A tryptophan on a loop stands out among the many charged residues of this site on the SixA phosphatase family protein from Gleimia hominis. The binder is a 64-residue minibinder. All structures and outcomes here are predictions from a structural model, plausible but not verified by measurement.

Target sequence: MRVVLMRHGEANWGYHDLGRPLTTMGMQQAGFAARHIARYVTEPLLLTSPAARAQQSAQIIAVELGVEPIVMNEIYYGDEDDLCRLVTSFTDPQIVVVGHMPTVLAAAENLVTDEESHRVRAVGGAPATHWIIDRAPNSPTRSGTLVAAGAPTLS

Starting binder: SDIIEFLQRLLRILQRLARANPGGEFARFARRIRRIVLRLLSALYDMEEEERRERERRREDRRN

Here is the predicted structure of the unmutated complex.
């Protein structure tokens, strides 16, 4: 199975955290990420945090890929173990998750081998950073391979 | 930052404590605190990125 983990794009400051929207730059970052991800997936299961910034990022991906996002509260409220369990609970061949730091990075590290985890961390955690990971279905954690990654401020 | 590193260490400690007796009242409390800390960390990462972006804009203004 292919799992994509992505941090939402740059967000505005806001009074209510769940309501903080993307900036104009955040929308552009999500657009870059969506186009890059589209090179590696077709019609994935698309999951997002309930936070406005995550849903907006996921909607930009949804338009690019022709799918509809599904809101999963545990992407916002849970930890990296909850996120790994969520992803591994599906049998879909391709899954894209839009979430938050630090959980998307920590989940990505936990899905790949120890050997690969340094490559995952080296990507950083800037807004709209994403990790594309291949793993066998029903495999243990720490067994996957980092296929590609991207950060939207790079040419 | 120092505060992000401190909170990351606190998350690891809380995880170990929750895993020591996973069905107990203490483990449930530790997991609740851990989730609160994760929300704080998410906000701190967002603030760090805003500051980094502001510095980049200032550098671009100077380069002409």
């Amino acid at each position: 199975m292919r799992v994509v983990l992505m941090r939402h794009g740059e967000a505005n400051w806001g009074y209510h955290d769940l309501g903080r929207p993307l900036t104009t730059m955040g929308m552009q970052q999500a657009g870059f990420a969506a186009r890059h991800i589209a090179r590696y997936v077709t019609e994935p299961l698309l999951l997002t945090s309930p936070a406005a910034r995550a849903q907006q990022s996921a909607q930009i991906i949804a338009v690019e890929l022709g799918v509809e996002p599904i809101v999963m509260n545990e992407i916002y409220y849970g930890d990296e173990d909850d996120l790994c369990r969520l992803v591994t609970s599906f049998t879909d061949p391709q899954i894209v998750v839009v979430g938050h730091m630090p959980t998307v990075l920590a989940a990505a590290e936990n899905l790949v081998t120890d050997e690969e985890s340094h490559r995952v961390r080296a990507v950083g955690g800037a807004p709209a950073t994403h990790w594309i990971i291949d793993r066998a279905p029903n495999s243990p954690t720490r067994s996957g391979t980092l296929v590609a990654a991207g950060a939207p401020t790079l040419s | 930052s120092d505060i992000i590193e401190f909170l990351q260490r606190l998350l690891r400690i809380l995880q170990r404590l929750a895993r020591a007796n996973p069905g107990g009242e203490f483990a449930r409390f530790a997991r609740r605190i851990r989730r609160i800390v994760l929300r704080l960390l998410s906000a701190l990462y967002d603030m760090e990125e805003e500051e980094r972006r502001e510095r980049e804009r200032r550098r671009e203004d100077r380069r002409n």

Each mutant is compared with the parent sequence, the best design at that point. The starting binder has no reliable placement on the target.

The first mutant is R19W+Y45P, which is predicted to bind more weakly than the parent sequence. Neither design docks convincingly, so contacts cannot explain the result. Proline may disrupt the binder's second helix, but its effect cannot be separated from that of tryptophan in the first. Both are dropped.

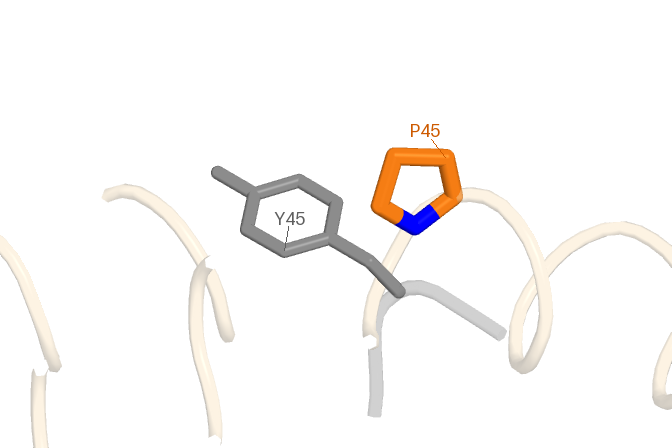
Y45P with the old binder laid onto the new pose and no target residue near enough to draw; close-ups show old side chains in gray, new ones in orange and target residues in blue. In every panel, a dashed line is a polar contact in that particular model; the description keeps to bonds found in a majority of the models.

Probably, A43Q leaves the binder holding the target more tightly in the model. A defined pose now emerges, with Gln43 in the second helix resting against target Asp17. The longer polar side chain may reach a surface that alanine cannot. A43Q is carried forward.

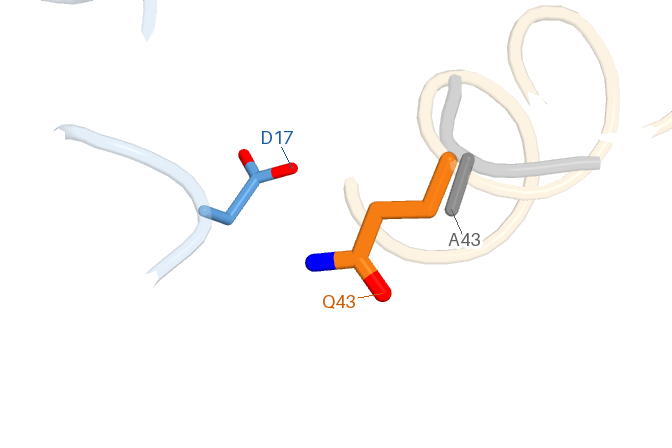
A43Q with target Asp17.

The E49D mutant is expected to show much stronger binding than the parent sequence. Glu49, in the second helix, lies against target Pro127; aspartate keeps that contact and adds a salt bridge to target Arg7. The charge is unchanged, so the gain presumably comes from a shorter side chain placing the carboxylate better. E49D is kept.

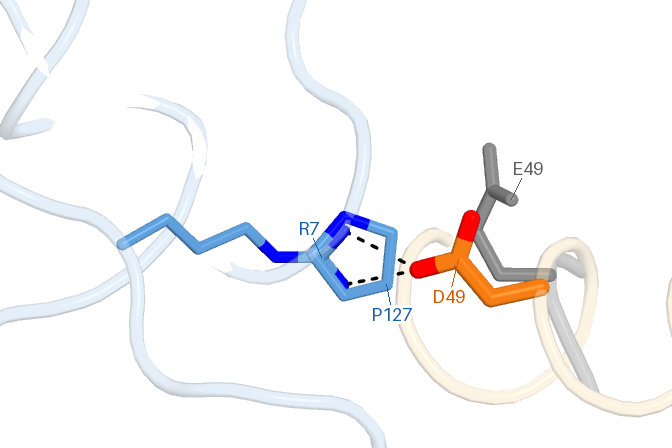
E49D with target Arg7 and Pro127.

The L41Q mutant is predicted to be a far weaker binder than the parent sequence. Leu41 in the second helix sits against target Pro102, and with glutamine the binder has no settled pose. A polar amide is probably a poor partner for the nonpolar proline ring. Leucine stays.

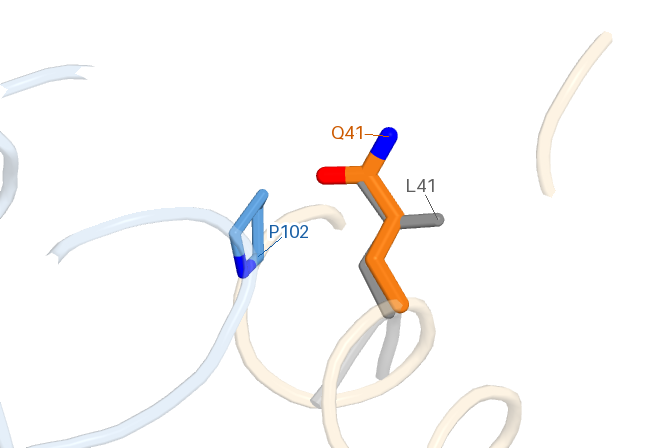
L41Q with target Pro102.

In this model, Q15N+D49F appears to leave the binder much worse at binding the target. In the parent sequence, Gln15 of the first helix hydrogen-bonds to target Glu80, while Asp49 meets target Arg7 and Pro127. The mutant cannot be placed reliably and is discarded. Losing the salt bridge is a likely cause, although shortening residue 15 may contribute.

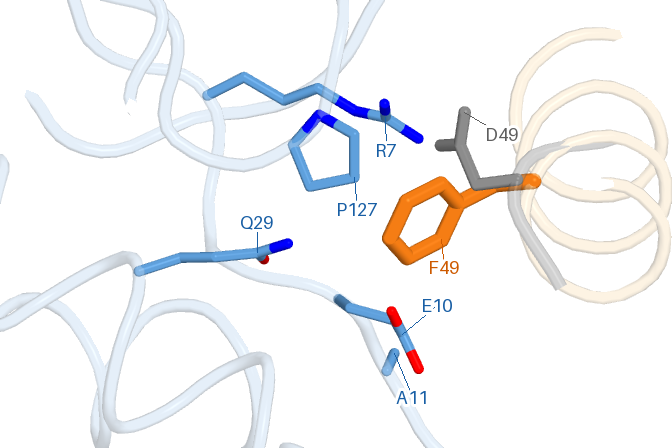
D49F laid onto the earlier design's pose, with target Arg7, Glu10, Ala11, Gln29 and Pro127.

Next comes R39A. This binder is predicted to bind far more weakly than the parent sequence. Arg39, in the second helix, leans on target Tyr76 and hydrogen-bonds to its backbone, though it also lies near the like charge of target Arg53. With alanine the pose becomes uncertain, suggesting that those contacts outweigh any repulsion. R39A is dropped.

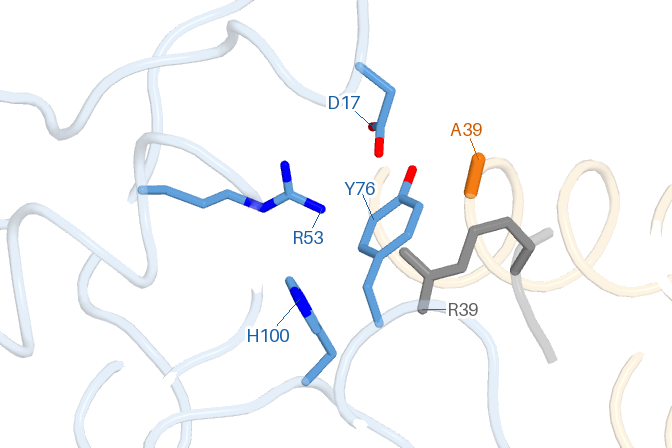
R39A with target Asp17, Arg53, Tyr76 and His100.

R19G probably leaves the modelled binding about as tight as before. The first helix loses the salt bridge from Arg19 to target Asp81, along with the hydrogen bond from Gln15 to target Glu80, and glycine makes no lasting contact. These links seem to add little in this parent sequence, which stays unchanged.

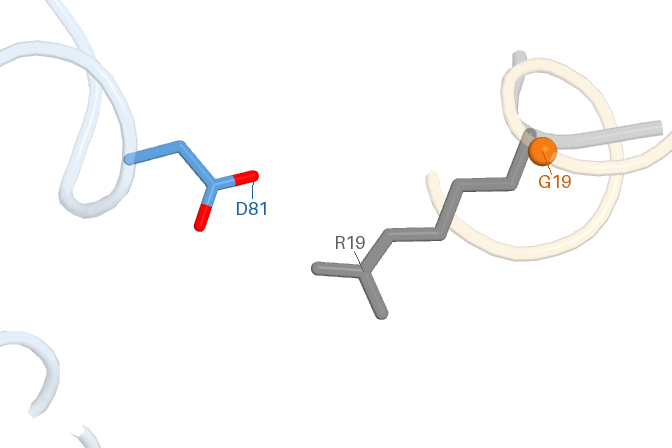
R19G with target Asp81.

The R35K+L38Y mutant is expected to show binding on par with the parent sequence. Both positions are in the second helix. Lys35 reproduces arginine's contact with target Gly78 and its salt bridge to Asp82, so either positive side chain seems to serve. Tyr38 keeps leucine's contacts with target Asp79 and Pro102, also reaches Glu80 and Thr103, and hydrogen-bonds to Glu80. Neither substitution is adopted.

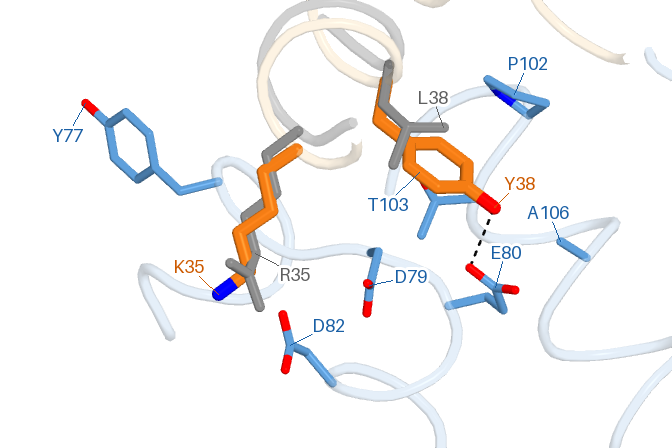
R35K+L38Y with target Tyr77, Asp79, Glu80, Asp82, Pro102, Thr103 and Ala106.

The R35V+L41W mutant is computed to be a much weaker binder than the parent sequence. It has no dependable pose and is set aside. Valine cannot replace the salt bridge from Arg35 to target Asp82, and tryptophan may be too bulky where Leu41 meets target Pro102. Either could be responsible.

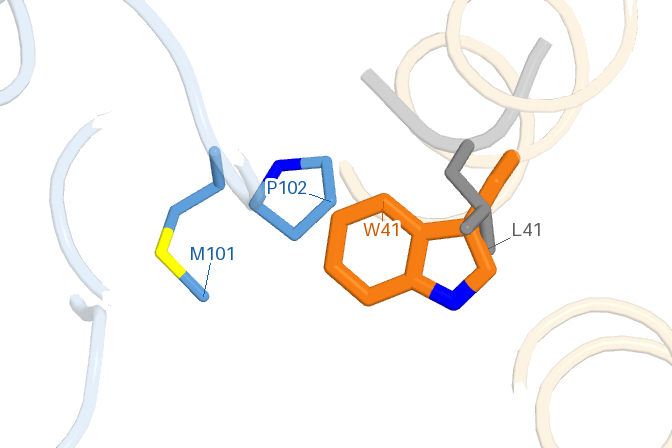
L41W laid onto the earlier design's pose, with target Met101 and Pro102.

In this model, L38Y alone appears to leave the binder no better or worse at binding the target. Tyrosine again adds contact with target Glu80 and Thr103 to what leucine provides, including the hydrogen bond to Glu80. That bond may simply replace one to water, a common reason for extra polar contacts to bring no gain. Leu38 remains.

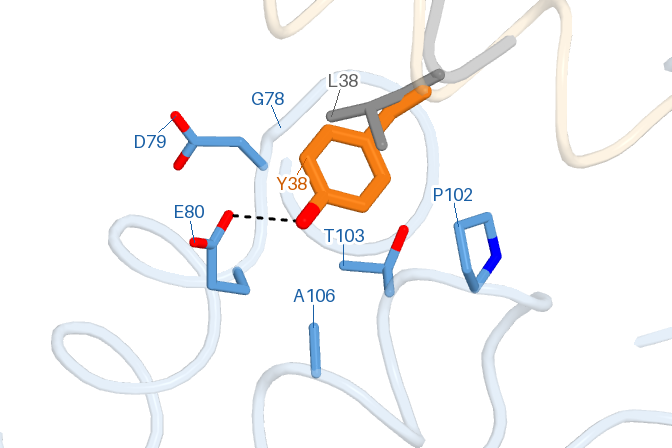
L38Y with target Gly78, Asp79, Glu80, Pro102, Thr103 and Ala106.

D46A is evaluated next. This binder is predicted to bind much more weakly than the parent sequence. Asp46, in the second helix, forms salt bridges with target Arg7, Arg20 and Arg53 and rests against Arg20. Alanine leaves the binder without a clear placement. The arginine cluster apparently needs a countercharge, even with the acidic target Asp17 nearby. Asp46 is retained.

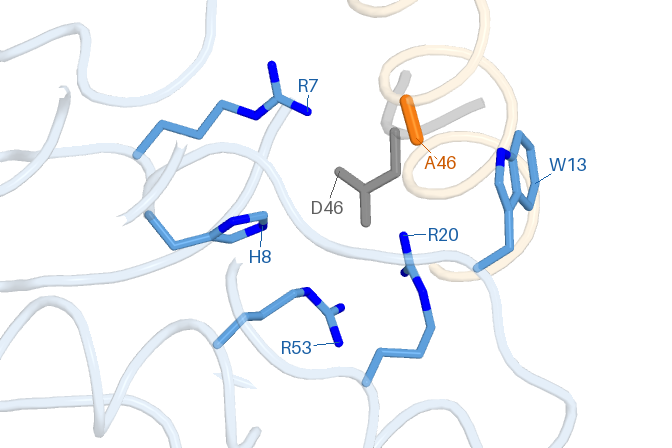
D46A with target Arg7, His8, Trp13, Arg20 and Arg53.

Probably, R35Q+S42A leaves the binder holding the target less tightly in the model. Gln35 only grazes target Tyr77, giving up arginine's contact with Gly78 and its salt bridge to Asp82. Binder Ser42 brushes target Arg53, His100, Met101 and Pro102, whereas alanine brushes just His100 and Met101. Binder Gln15 gains a hydrogen bond to target Asp81. The lost charge pair seems the likelier cause, but it is not isolated, and both substitutions are dropped.

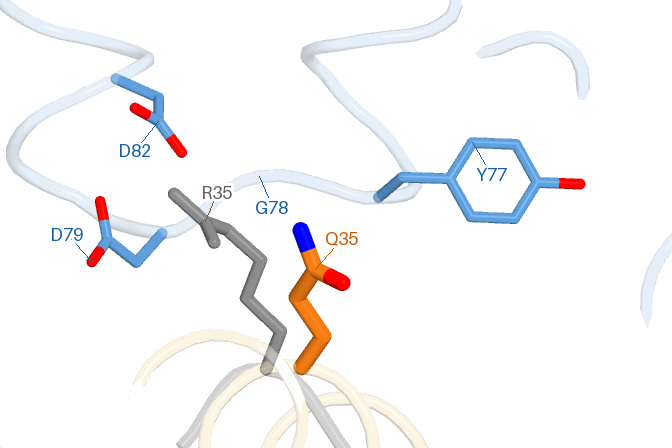
R35Q with target Tyr77, Gly78, Asp79 and Asp82.

The R39M mutant is expected to show weaker binding than the parent sequence. Methionine lacks arginine's hydrogen bond to the backbone of target Tyr76 and only skims that residue, while binder Arg35 loses its packing against target Gly78. The penalty is smaller than with alanine, perhaps because some contact with Tyr76 survives. R39M is not kept.

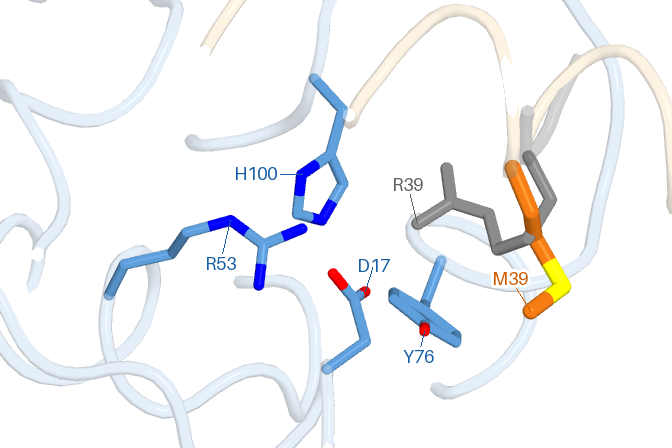
R39M with target Asp17, Arg53, Tyr76 and His100.

The R39I+E50L mutant is predicted to be a far stronger binder than the parent sequence. Ile39 gives up the backbone hydrogen bond but nestles against target Tyr76 and Tyr77, and no longer puts a positive charge beside target Arg53. Farther along the second helix, where Glu50 has no lasting contact, Leu50 covers the target loop of Glu10, Ala11, Asn12 and Trp13.

Elsewhere, binder Ser42 now packs against target His100, binder Met47 against target Trp13, and binder Arg53 against target Met25. Binder Asp46 is no longer close to target Asp17. Nonpolar packing may seat the whole helix better, though neither substitution can be credited alone. Both are carried forward.

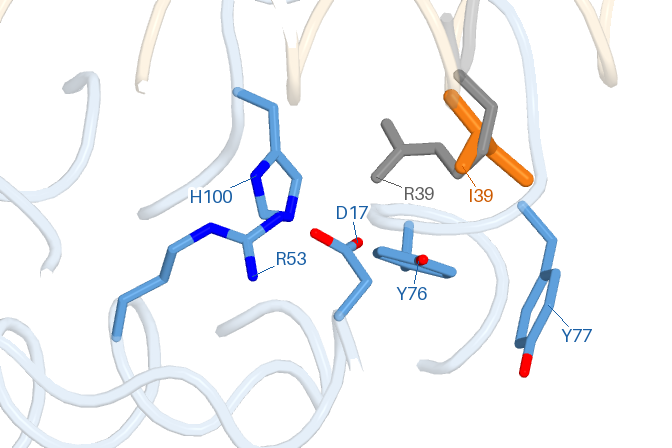
R39I with target Asp17, Arg53, Tyr76, Tyr77 and His100.

In this model, R53H appears to leave the binder about equally good at binding the target. The binder's Arg53, in the second helix, touches target Glu10 and Met25 and forms a salt bridge with Glu10. Histidine keeps the packing and offers Glu10 a hydrogen bond instead, apparently an even trade. Arginine stays.

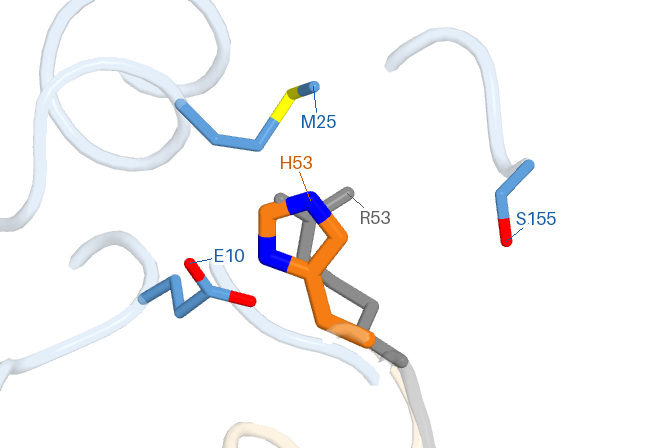
Binder R53H with target Glu10, Met25 and Ser155.

The next mutant is R34I+R58N, predicted to bind far more weakly than the parent sequence. Of these second-helix residues, Arg34 forms salt bridges with target Asp79 and Glu80, whereas Arg58 has no persistent target partner. The mutant loses its defined pose and is discarded. The contacts point to position 34, although an effect of asparagine on the helix cannot be excluded.

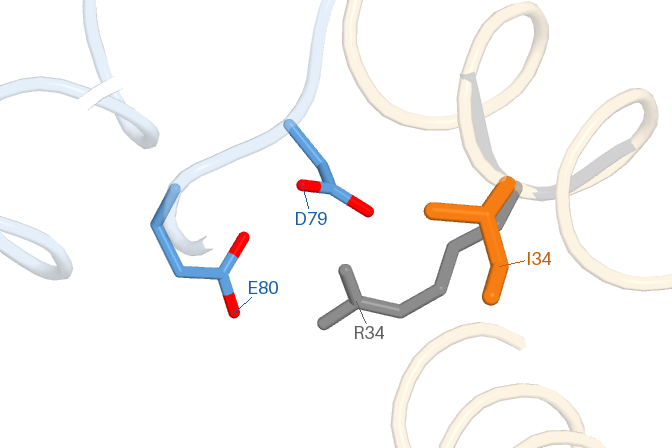
R34I laid onto the earlier design's pose, with target Asp79 and Glu80.

R31K probably leaves the computed binding about as tight as that of the parent sequence. Neither side chain at this second-helix position engages the target consistently, and the charge is conserved, which plausibly explains the indifference. R31K is not adopted.

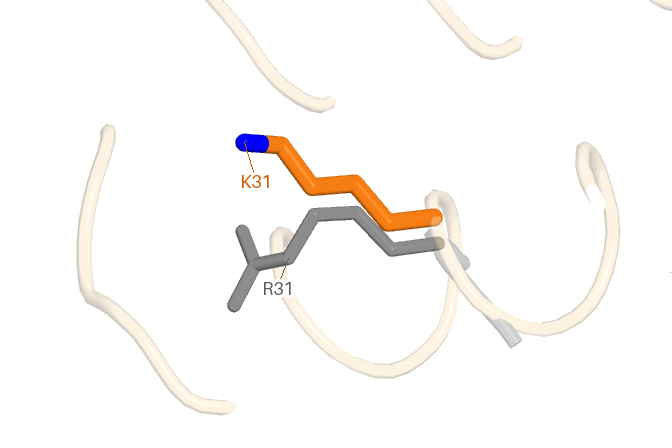
R31K, with no target residue close enough to draw.

The R19N+R35Y mutant is expected to show much weaker binding than the parent sequence. It removes the charges that pair Arg19 with target Asp81 and Arg35 with target Asp82, and no reliable pose remains. Any relief of repulsion between Arg35 and target Arg85 fails to compensate. Since position 19 tolerates glycine in an earlier parent sequence, Tyr35 is the likelier cause, though it is untested alone. Both substitutions are dropped.

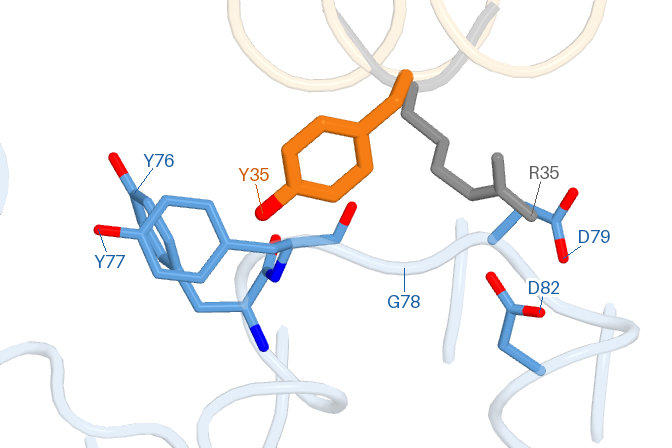
R35Y laid onto the earlier design's pose, with target Tyr76, Tyr77, Gly78, Asp79 and Asp82.

The best design overall is R39I+A43Q+E49D+E50L. Its interface is modelled with confidence, and it is predicted to bind far better than the starting binder.

Final binder: SDIIEFLQRLLRILQRLARANPGGEFARFARRIRRIVLILLSQLYDMEDLERRERERRREDRRN

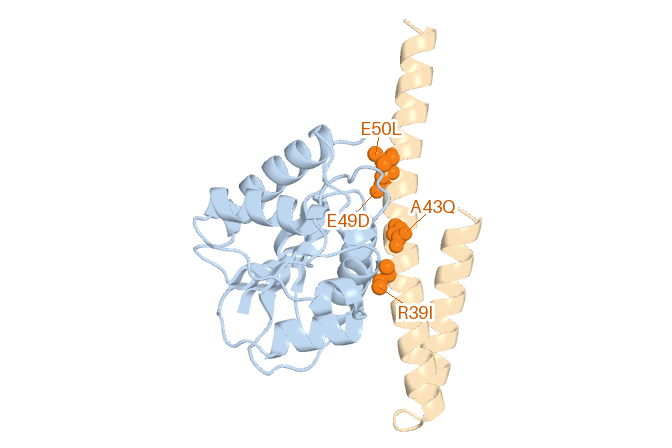
The whole final complex, with the target in pale blue, the binder in pale orange and the side chains that differ from the start as orange spheres.

The predictions favor a binder whose second helix matches both charged regions of this site. Aspartate at 46 faces the target's cluster of Arg7, Arg20 and Arg53, and aspartate at 49 pairs with Arg7 where glutamate does not. Positive side chains at 34 and 35 meet target Asp79, Glu80 and Asp82, with lysine apparently acceptable at 35, although the evidence for these positions comes from double mutants.

Around those charges, the predictions favor close packing: Leu41 on target Pro102, Gln43 on target Asp17 and, as a pair, Ile39 on target Tyr76 and Tyr77 with Leu50 on the target's Trp13 loop. There is latitude for glycine at binder position 19, lysine at 31, tyrosine at 38 and histidine at 53. The changes to avoid are removing the charge at 34, 35, 46 or 49, making 41 polar, placing a side chain at 39 that loses its hold on target Tyr76 and, more tentatively, putting tryptophan at 41 or proline within the binding helix.